# Mutational analysis of a minibinder directed at a DUF3291 protein

## The target and its site

The target is a DUF3291 domain-containing protein from a Chloroflexota bacterium, and the sequence used may represent one domain of it.

Target sequence: MTPYWFSKKLPASRHGIENAIRLAFWAHGFGETYFTCVEPEPPIRCTGLWKSTTAFQVEWTPSDYFLLTMKEPNKDVLEAFERVLGHHALAAYRNAQGDVVVEWRAKNPDERWSELEKSGVTDLERLS

Starting design, a 93-residue minibinder: SKTPLEKVIEIGEKALERVSKVKDPEEGIRILFSAFPEIFEYISEANFSQLKRLLKKAGVPNTIKNLEGYINLLRVMLEIIKENPELVGEPQN

Computed backbone of the complex, before any changes:
């Protein structure tokens, strides 16, 4: 399945994607979810809050990759992003701060997997 | 040329039509989630907040776990937009 943001002919704007993510979180019972984004151009980086207490970060470049970073794994947050992105994540691993990173790739997932294996990240798991 | 409102209604109705032909509920949900970002290009952040309030007032639940729920969400959303066309305008970014 081609990722949703890769397969669309219309430009995937930051505004449209942010609203789709807010809707997905609302539909998953998260209630009020807030995004604060710092870049209007790719890579787009946002910090999100769920129920005013659960923080997560996302970073994406349309037609390339999407990263979800969580201090604590949250299955419902992951499912919401899987529905927005239209694919299962490629990999999960821990970054230098020990946070969980979940990564989607639209291009060359096997090549990216090989890069991750060589990169020295910890707790690396292939998810698709 | 089509107005923003006409574009949004067409996007939503085409997605609902596509979903009616799918047997796998998860594929149906993915079809709907491919349509939402296209629709939301025409809705400002402030108007999206208002849309969410109107959806809640219309009784759309804040937890949706199946295809039938997402179909209902989109149908009610389109009716709200038809009744409140000011929610839709030219893309902001």
């Amino acid at each position: 399945m081609t990722p949703y943001w890769f397969s669309k002919k219309l430009p995937a704007s930051r505004h449209g994607i942010e609203n789709a993510i807010r809707l997905a979180f609302w539909a998953h019972g998260f209630g009020e979810t807030y995004f604060t984004c710092v870049e209007p151009e790719p890579p787009i980086r946002c910090t999100g809050l769920w129920k005013s207490t659960t923080a997560f970060q996302v970073e994406w470049t349309p037609s390339d990759y999407f990263l979800l970073t969580m201090k604590e794994p949250n299955k419902d947050v992951l499912e919401a992003f899987e529905r927005v992105l239209g694919h299962h994540a490629l990999a999960a691993y821990r970054n230098a701060q020990g946070d969980v990173v979940v990564e989607w790739r639209a291009k060359n997932p096997d090549e990216r997997w090989s890069e991750l294996e060589k990169s020295g990240v910890t707790d690396l798991e292939r998810l698709s | 040329s089509k107005t923003p409102l006409e574009k949004v209604i067409e996007i939503g109705e085409k997605a609902l039509e596509r979903v009616s032909k799918v047997k796998d509920p998860e594929e149906g949900i993915r079809i709907l989630f491919s349509a939402f970002p296209e629709i939301f290009e025409y809705i400002s952040e402030a108007n999206f907040s208002q849309l969410k309030r109107l959806l809640k007032k219309a009784g759309v639940p804040n937890t949706i776990k199946n295809l039938e729920g997402y179909i209902n969400l989109l149908r009610v959303m389109l009716e709200i937009i038809k009744e409140n066309p000011e929610l839709v305008g030219e893309p902001q970014n």

The site centers on a target helix running from Arg14 to His28, together with its flanking loops and Arg83 and Val84 of another helix. All structures and binding effects described here are computed, not measured. Each trial mutates the binder and is compared with the current lead, the best design up to that point.

## Ser44Tyr

Ser44, in the loop between binder helices 2 and 3, only grazes the target's His15. With tyrosine here, predicted binding is reduced, and the starting design remains the lead. The ring finds no stable partner, suggesting that extra bulk has little use here. Elsewhere, the binder's Lys52 gains contact with target Trp26, while its Tyr70 loses a hydrogen bond to target Arg83.

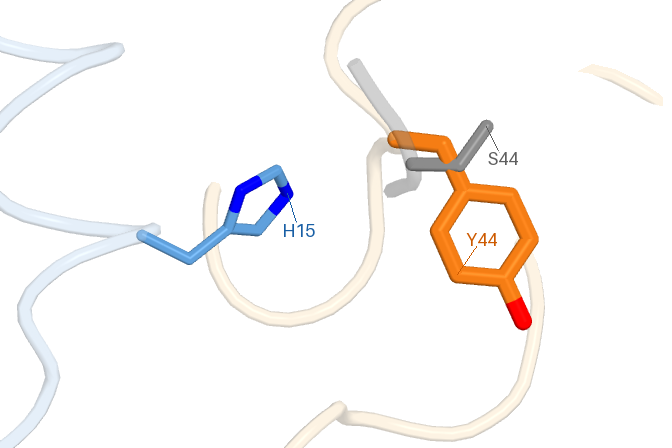
Ser44Tyr near His15, with the old side chain in gray, the new one in orange and target residues in blue. Here and below, any dashes link polar atoms that lie close in one sampled model; only those that persist from model to model count as bonds in the text.

## Arg30Glu

Arg30, on helix 2, makes marginal contact with the target's Gly86. The charge reversal is predicted to be beneficial, and this variant becomes the current lead. Glu30 merely brushes target His87, so direct contact explains little, although removing a positive charge in the region of target Arg83 may help. Binder Lys52 and Met77 now meet target Trp26 and Leu23, respectively. The Tyr70 hydrogen bond disappears here too, so it seems dispensable.

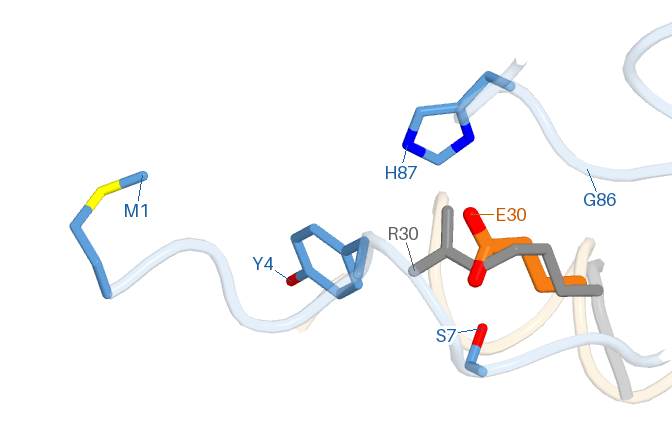
Arg30Glu with target residues including Gly86 and His87.

## Phe40Lys/Ser44Thr

Phe40, on helix 2, lies against target Gly16, Asn19, Ala20 and Leu23, while Ser44 skims His15 and Asn19. The pair is strongly disfavored by the calculation, which yields no reliable binding mode. Placing a charge on a largely nonpolar patch is the likelier cause, though neither mutation is tested alone.

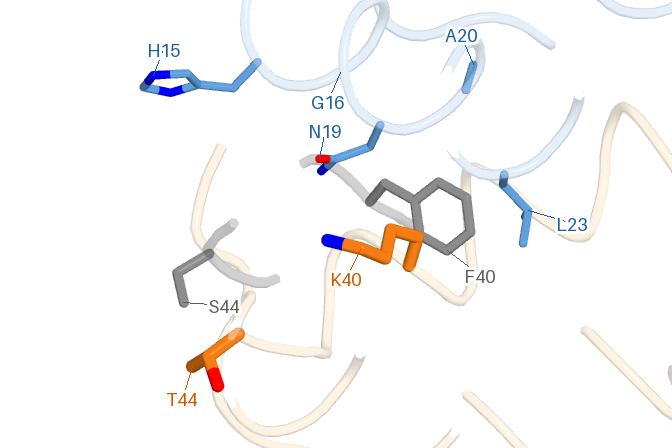
Phe40Lys/Ser44Thr with target His15, Gly16, Asn19, Ala20 and Leu23.

## Glu27Tyr/Pro61Ile

Glu27 of helix 2 has no persistent target contact, and the loop residue Pro61 lightly touches target Trp26. Predicted binding is reduced. Tyr27 reaches target Met1, but Ile61 has no partner and the binder shifts. Its Val60 and Asn62 leave Trp26, and the backbone hydrogen bond from Asn62 to target Gly29 breaks. Proline may hold this loop in shape, or the new tyrosine may pull the binder aside.

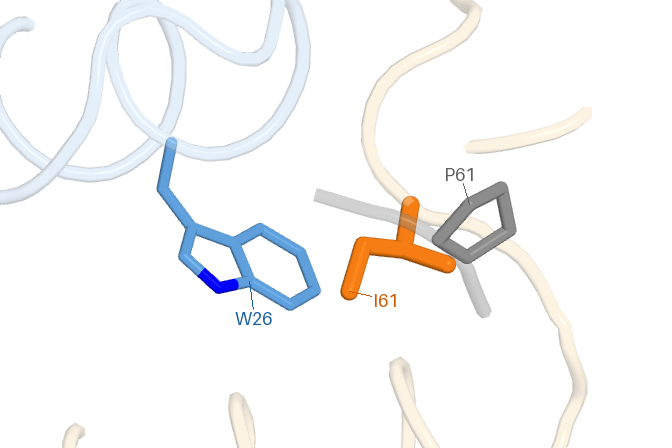
Pro61Ile beside target Trp26.

## Glu30Trp/Phe48Ser

Glu30 sits at the margin near target His87, whereas Phe48, on helix 3, covers target Asn19, Arg22 and Leu23. The combination is predicted to be highly deleterious, and the binder can no longer be placed with confidence. Serine cannot fill the space of an aromatic ring, which probably matters, but the bulky tryptophan may contribute.

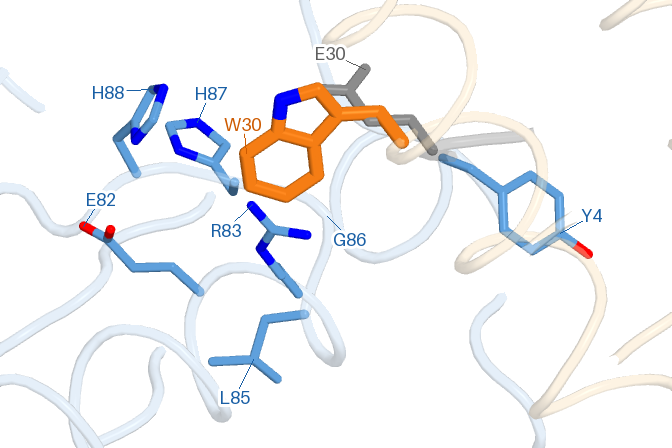
Glu30Trp with target residues including Arg83, Gly86 and His87.

## Ile43Ala/Phe48Arg

Ile43, in the loop after helix 2, hydrogen-bonds through its backbone to target His15 and Asn19, and Phe48 rests on Asn19, Arg22 and Leu23. Predicted binding is greatly reduced, with no dependable model of the complex. Arginine would bring a positive charge beside target Arg22, and alanine could weaken support for the loop. Both Phe48 replacements point to a need for the ring, though neither isolates it.

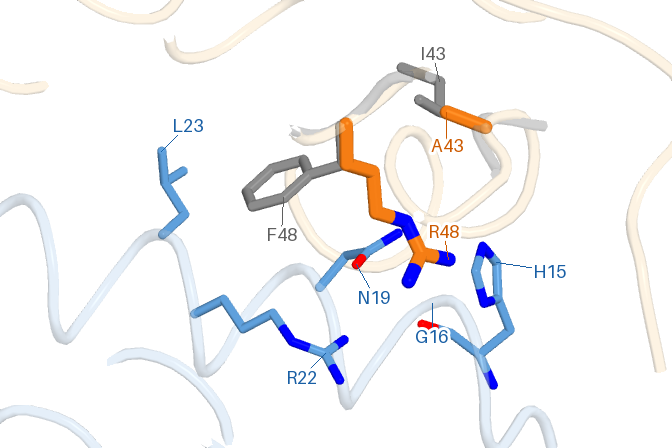
Ile43Ala/Phe48Arg laid onto the earlier design's pose, with target His15, Gly16, Asn19, Arg22 and Leu23.

## Glu26Asp/Glu41Gln

On helix 2, Glu26 forms a salt bridge with target Arg83, and Glu41 touches and hydrogen-bonds to target Ser13. The calculation favors this pair, and both mutations enter the current lead. The shorter Asp26 loses the bridge, while Gln41 stays against Ser13 without the hydrogen bond. New bonds form from the backbones of binder Phe40 and Gln92 to target Asn19 and Ser13, respectively. A neutral residue at 41 may let this edge settle more closely, but the two effects are not separated.

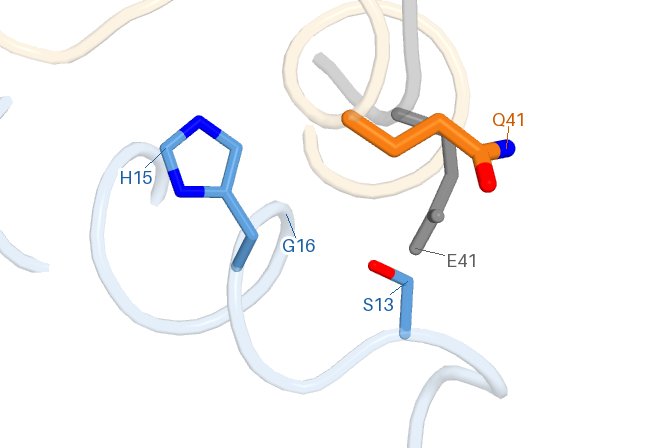
Glu41Gln with target Ser13, His15 and Gly16.

## Tyr70Asn

Tyr70, on helix 4, leans on the target's Ala27. Asparagine is predicted to be strongly deleterious and makes no lasting contact with the target. Since the tyrosine's hydrogen bond has already gone, the loss probably reflects the ring itself, which covers a small nonpolar residue and may also brace the binder's fold.

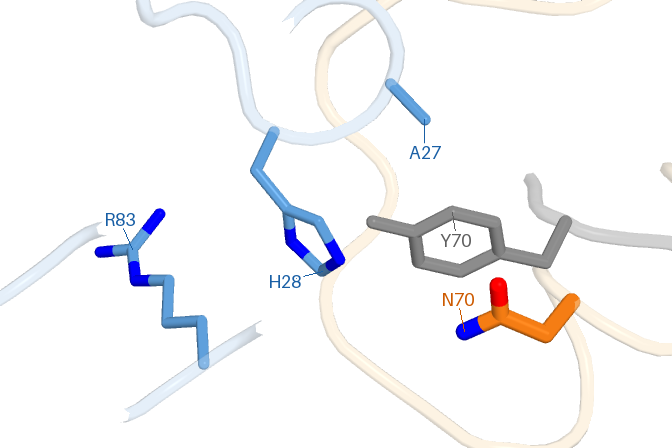
Tyr70Asn with target Ala27, His28 and Arg83.

## Glu45Ser

Glu45, on helix 3, lies along target Arg22 and forms a salt bridge with it. This single mutation sharply reduces predicted binding. Ser45 only brushes target His15, and binder Ile29 loses contact with target Arg83. Serine has neither the reach nor the charge to engage Arg22, which suggests that this ion pair is an important anchor.

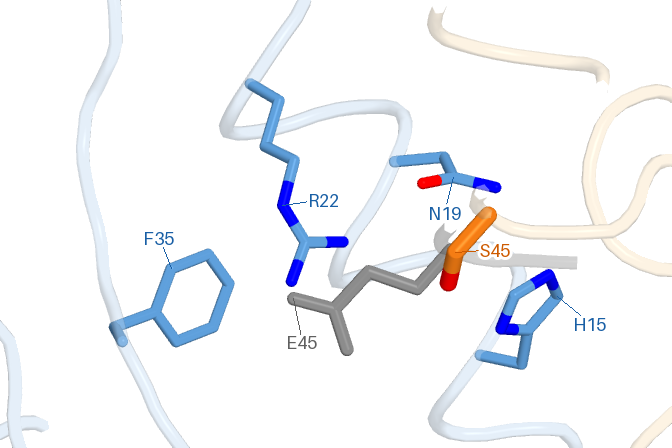
Glu45Ser with target His15, Asn19, Arg22 and Phe35.

## Phe33Ser/Ser44Ala

Phe33, on helix 2, nestles among target Ala24, Arg83 and Val84, and Ser44 is peripheral, near His15 and Asn19. The variant is heavily disfavored by the calculation. Ser33 touches target Tyr4 instead, Ala44 grazes His15, and binder Ile29 leaves Arg83. New hydrogen bonds, from the binder's Glu45 backbone to His15 and its Tyr70 to His28, do not compensate. Vacating the hydrophobic site of Phe33 is the more plausible cause.

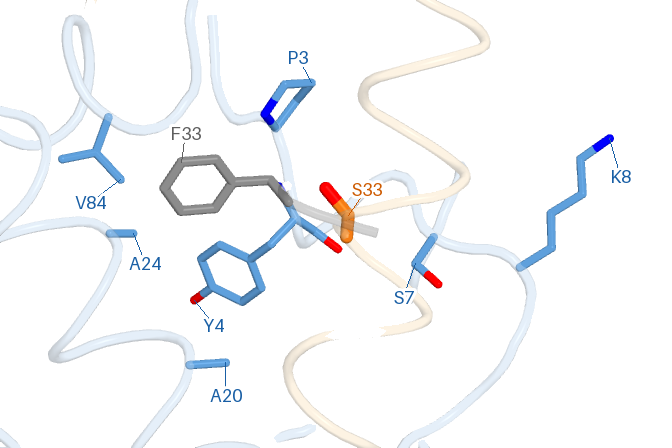
Phe33Ser with target residues including Tyr4, Ala24 and Val84.

## Ile43Arg/Glu45Lys

Ile43 supplies backbone hydrogen bonds to target His15 and Asn19, and Glu45 pairs with Arg22. Predicted binding is severely reduced, and the position of the binder becomes uncertain. The mutations remove the acid and add positive charges near Arg22, so repulsion is a reasonable inference, consistent with Glu45Ser.

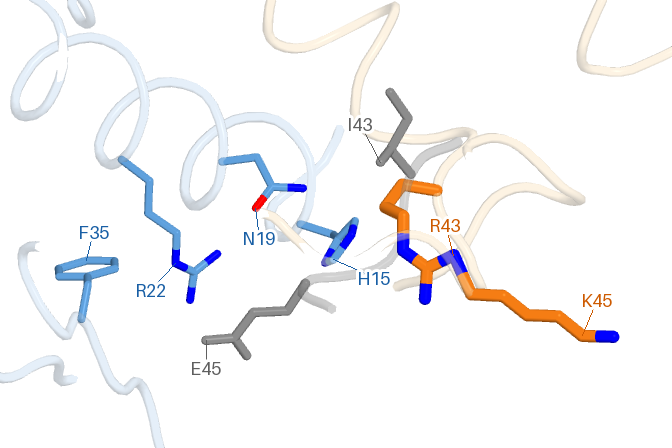
Ile43Arg/Glu45Lys laid onto the earlier design's pose, with target His15, Asn19, Arg22 and Phe35.

## Thr63Met

Thr63, in the loop before helix 4, makes slight contact with target Ala27 and Gly29. Methionine is predicted to be deleterious, even though it reaches target His28. The contacts do not explain this result; threonine may simply suit the loop's conformation better.

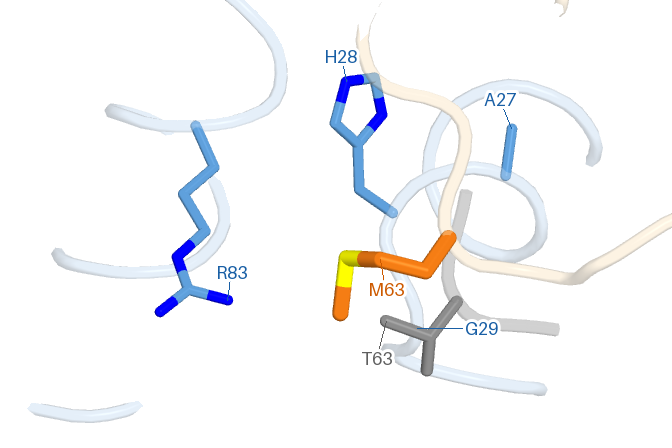
Thr63Met with target Ala27, His28, Gly29 and Arg83.

## Asp26Glu/Lys52Leu

Asp26 has no regular partner on the target, and Lys52, on helix 3, lies against target Trp26. Predicted binding is improved, making this variant the current lead. Glu26 restores the salt bridge to target Arg83, Leu52 keeps the contact with Trp26, and binder Arg53 gains a salt bridge to target Glu32. Leucine offers the indole ring a nonpolar surface without a charge to accommodate, but either mutation could account for the gain.

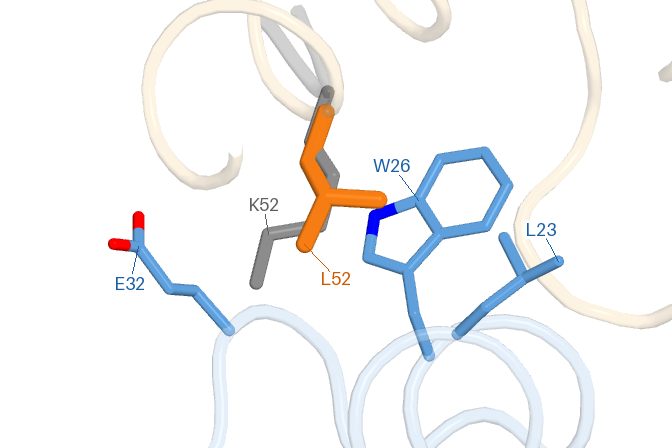
Lys52Leu with target Leu23, Trp26 and Glu32.

## Gln41Asn/Ile64Arg

In the current lead, Gln41 loosely touches target Pro11, Ser13, His15 and Gly16. The loop residue Ile64 rests on target Ala27 and shares a backbone hydrogen bond with it. The calculation disfavors the pair, despite many added polar contacts. Asn41 hydrogen-bonds to Ser13 and Gly16, and Arg64 keeps the backbone bond while reaching target His28, Asp76 and Glu79, the acids through salt bridges. These gains may not repay the lost side-chain contact with Ala27 and the broken bond from binder Phe40 to target Asn19.

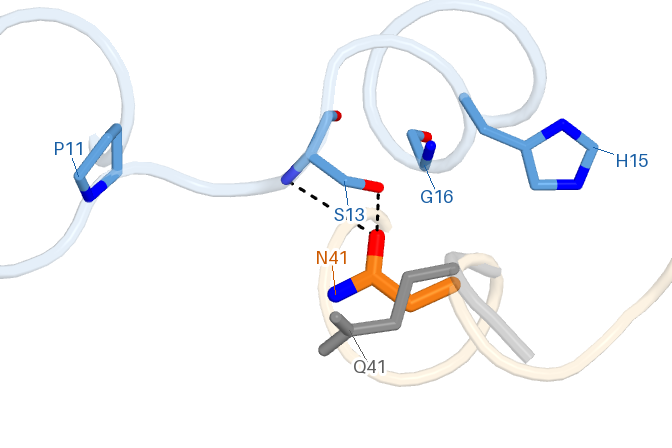
Gln41Asn with target Pro11, Ser13, His15 and Gly16.

## Arg53Leu

Arg53, on helix 3, forms a salt bridge with the target's Glu32. With leucine in its place, predicted binding is reduced. Leu53 does not engage the target, so the lost ion pair is the simplest explanation. Unlike its neighbor at 52, this position faces an acid and appears to need a long, basic side chain.

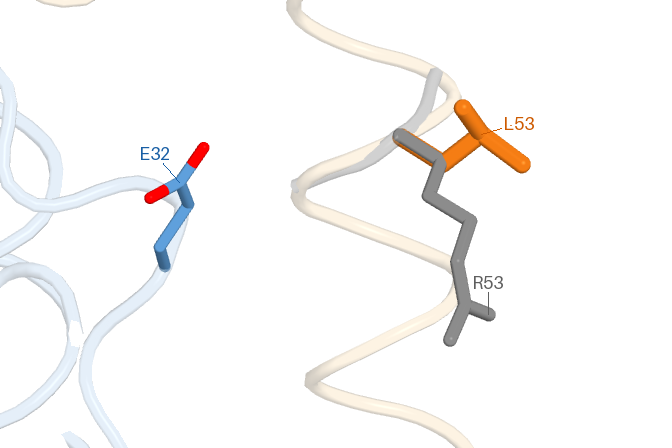
Arg53Leu beside target Glu32.

## Gln41His/Ile64Phe

Gln41 again starts in light contact with the target around Ser13, and Ile64 against Ala27. These mutations are predicted to be markedly deleterious. His41 touches target Ala12 and hydrogen-bonds to Ser13, Phe64 keeps the Ala27 contacts, and binder Lys65 gains target His28 and Asp76. However, binder Phe40 loses its bond to Asn19, and Gln92 releases Ser13 and His15. As with Asn41, direct bonding to Ser13 may come at the expense of neighboring contacts, though position 64 changes in both trials.

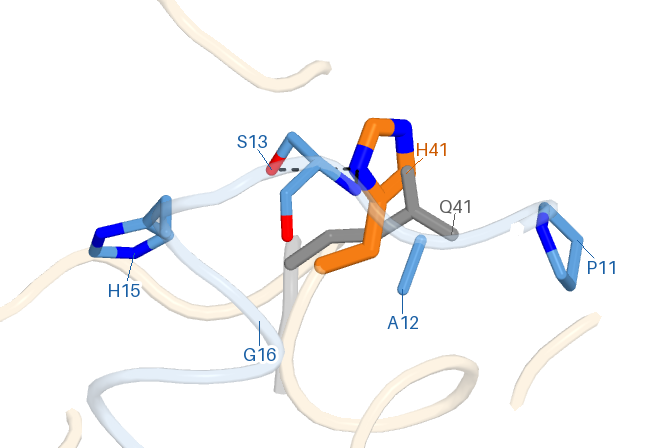
Gln41His with target Pro11, Ala12, Ser13, His15 and Gly16.

## Pro37Asp

Pro37, on helix 2, fits against target Ile17 and Ala20. Aspartate causes a large reduction in predicted binding. It hydrogen-bonds to the Ile17 backbone, but the nonpolar contacts are gone, as is the bridge from binder Arg53 to target Glu32. A carboxylate is probably costly to bury here, and proline may also shape the helix.

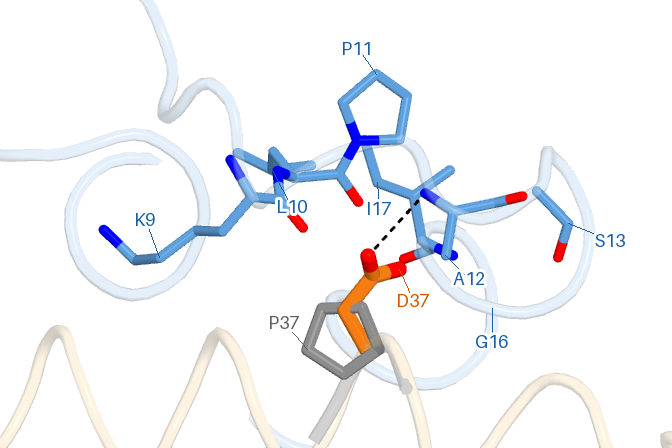
Pro37Asp with target residues including Ser13, Gly16 and Ile17.

## Phe36Met/Asn62Trp

Phe36, on helix 2, contacts target Leu23. The loop residue Asn62 lies against target Trp26 and makes a backbone hydrogen bond with Gly29. The calculation strongly disfavors the combination. Both new residues retain these contacts, yet binder Phe33 loses target Val84 and Arg53 loses Glu32. Altered side-chain shapes may disturb the wider fit, although the contacts do not show which mutation is responsible.

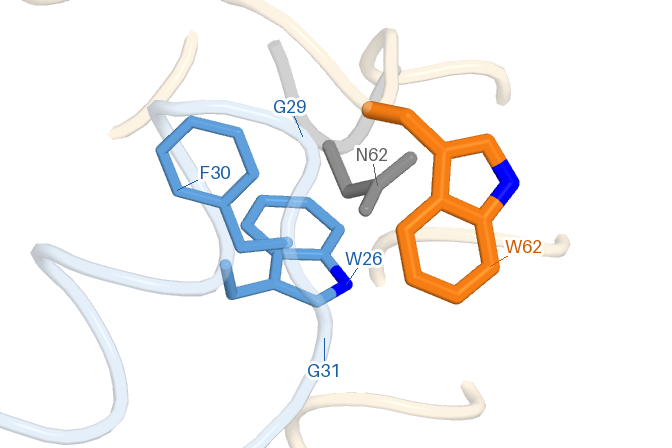
Asn62Trp with target Trp26, Gly29, Phe30 and Gly31.

## The final design and what the target requires

The best design overall is the lead obtained with Asp26Glu/Lys52Leu. Because position 26 returns to glutamate, it differs from the start only by Arg30Glu/Glu41Gln/Lys52Leu. Its predicted binding is greatly improved, and its interface is modelled with confidence.

Final sequence: SKTPLEKVIEIGEKALERVSKVKDPEEGIEILFSAFPEIFQYISEANFSQLLRLLKKAGVPNTIKNLEGYINLLRVMLEIIKENPELVGEPQN

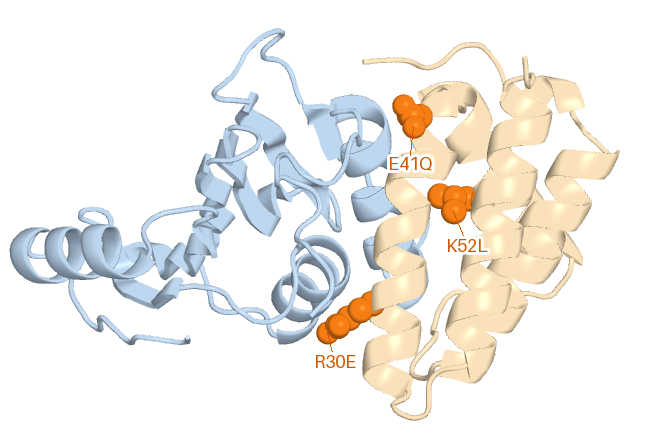
The final complex, with the target in pale blue, the binder in pale orange and the side chains that differ from the start as orange spheres.

The predictions favor a hydrophobic binder surface along the target helix. Phe33, Phe36, Phe40 and Phe48 cover the face around target Ala20, Leu23 and Ala24, with Pro37 against Ile17, Leu52 against Trp26, and Ile64 and Tyr70 against Ala27. Single mutations support Pro37 and Tyr70 directly, whereas the evidence for the others comes from paired changes.

Around this core, the predictions favor complementary charges: above all Glu45 opposite target Arg22, then Arg53 opposite Glu32 and, less certainly, Glu26 opposite Arg83. Glutamate is preferred to arginine at binder position 30, and glutamine appears suitable at 41. Backbone hydrogen bonds from binder Phe40, Ile43, Asn62 and Ile64 complete the interface.

The calculations argue against small polar or charged residues in the hydrophobic core, positive charge near target Arg22, and larger side chains at binder loop positions 44 and 63. Added polar contacts are not enough to improve predicted binding when they displace the existing fit.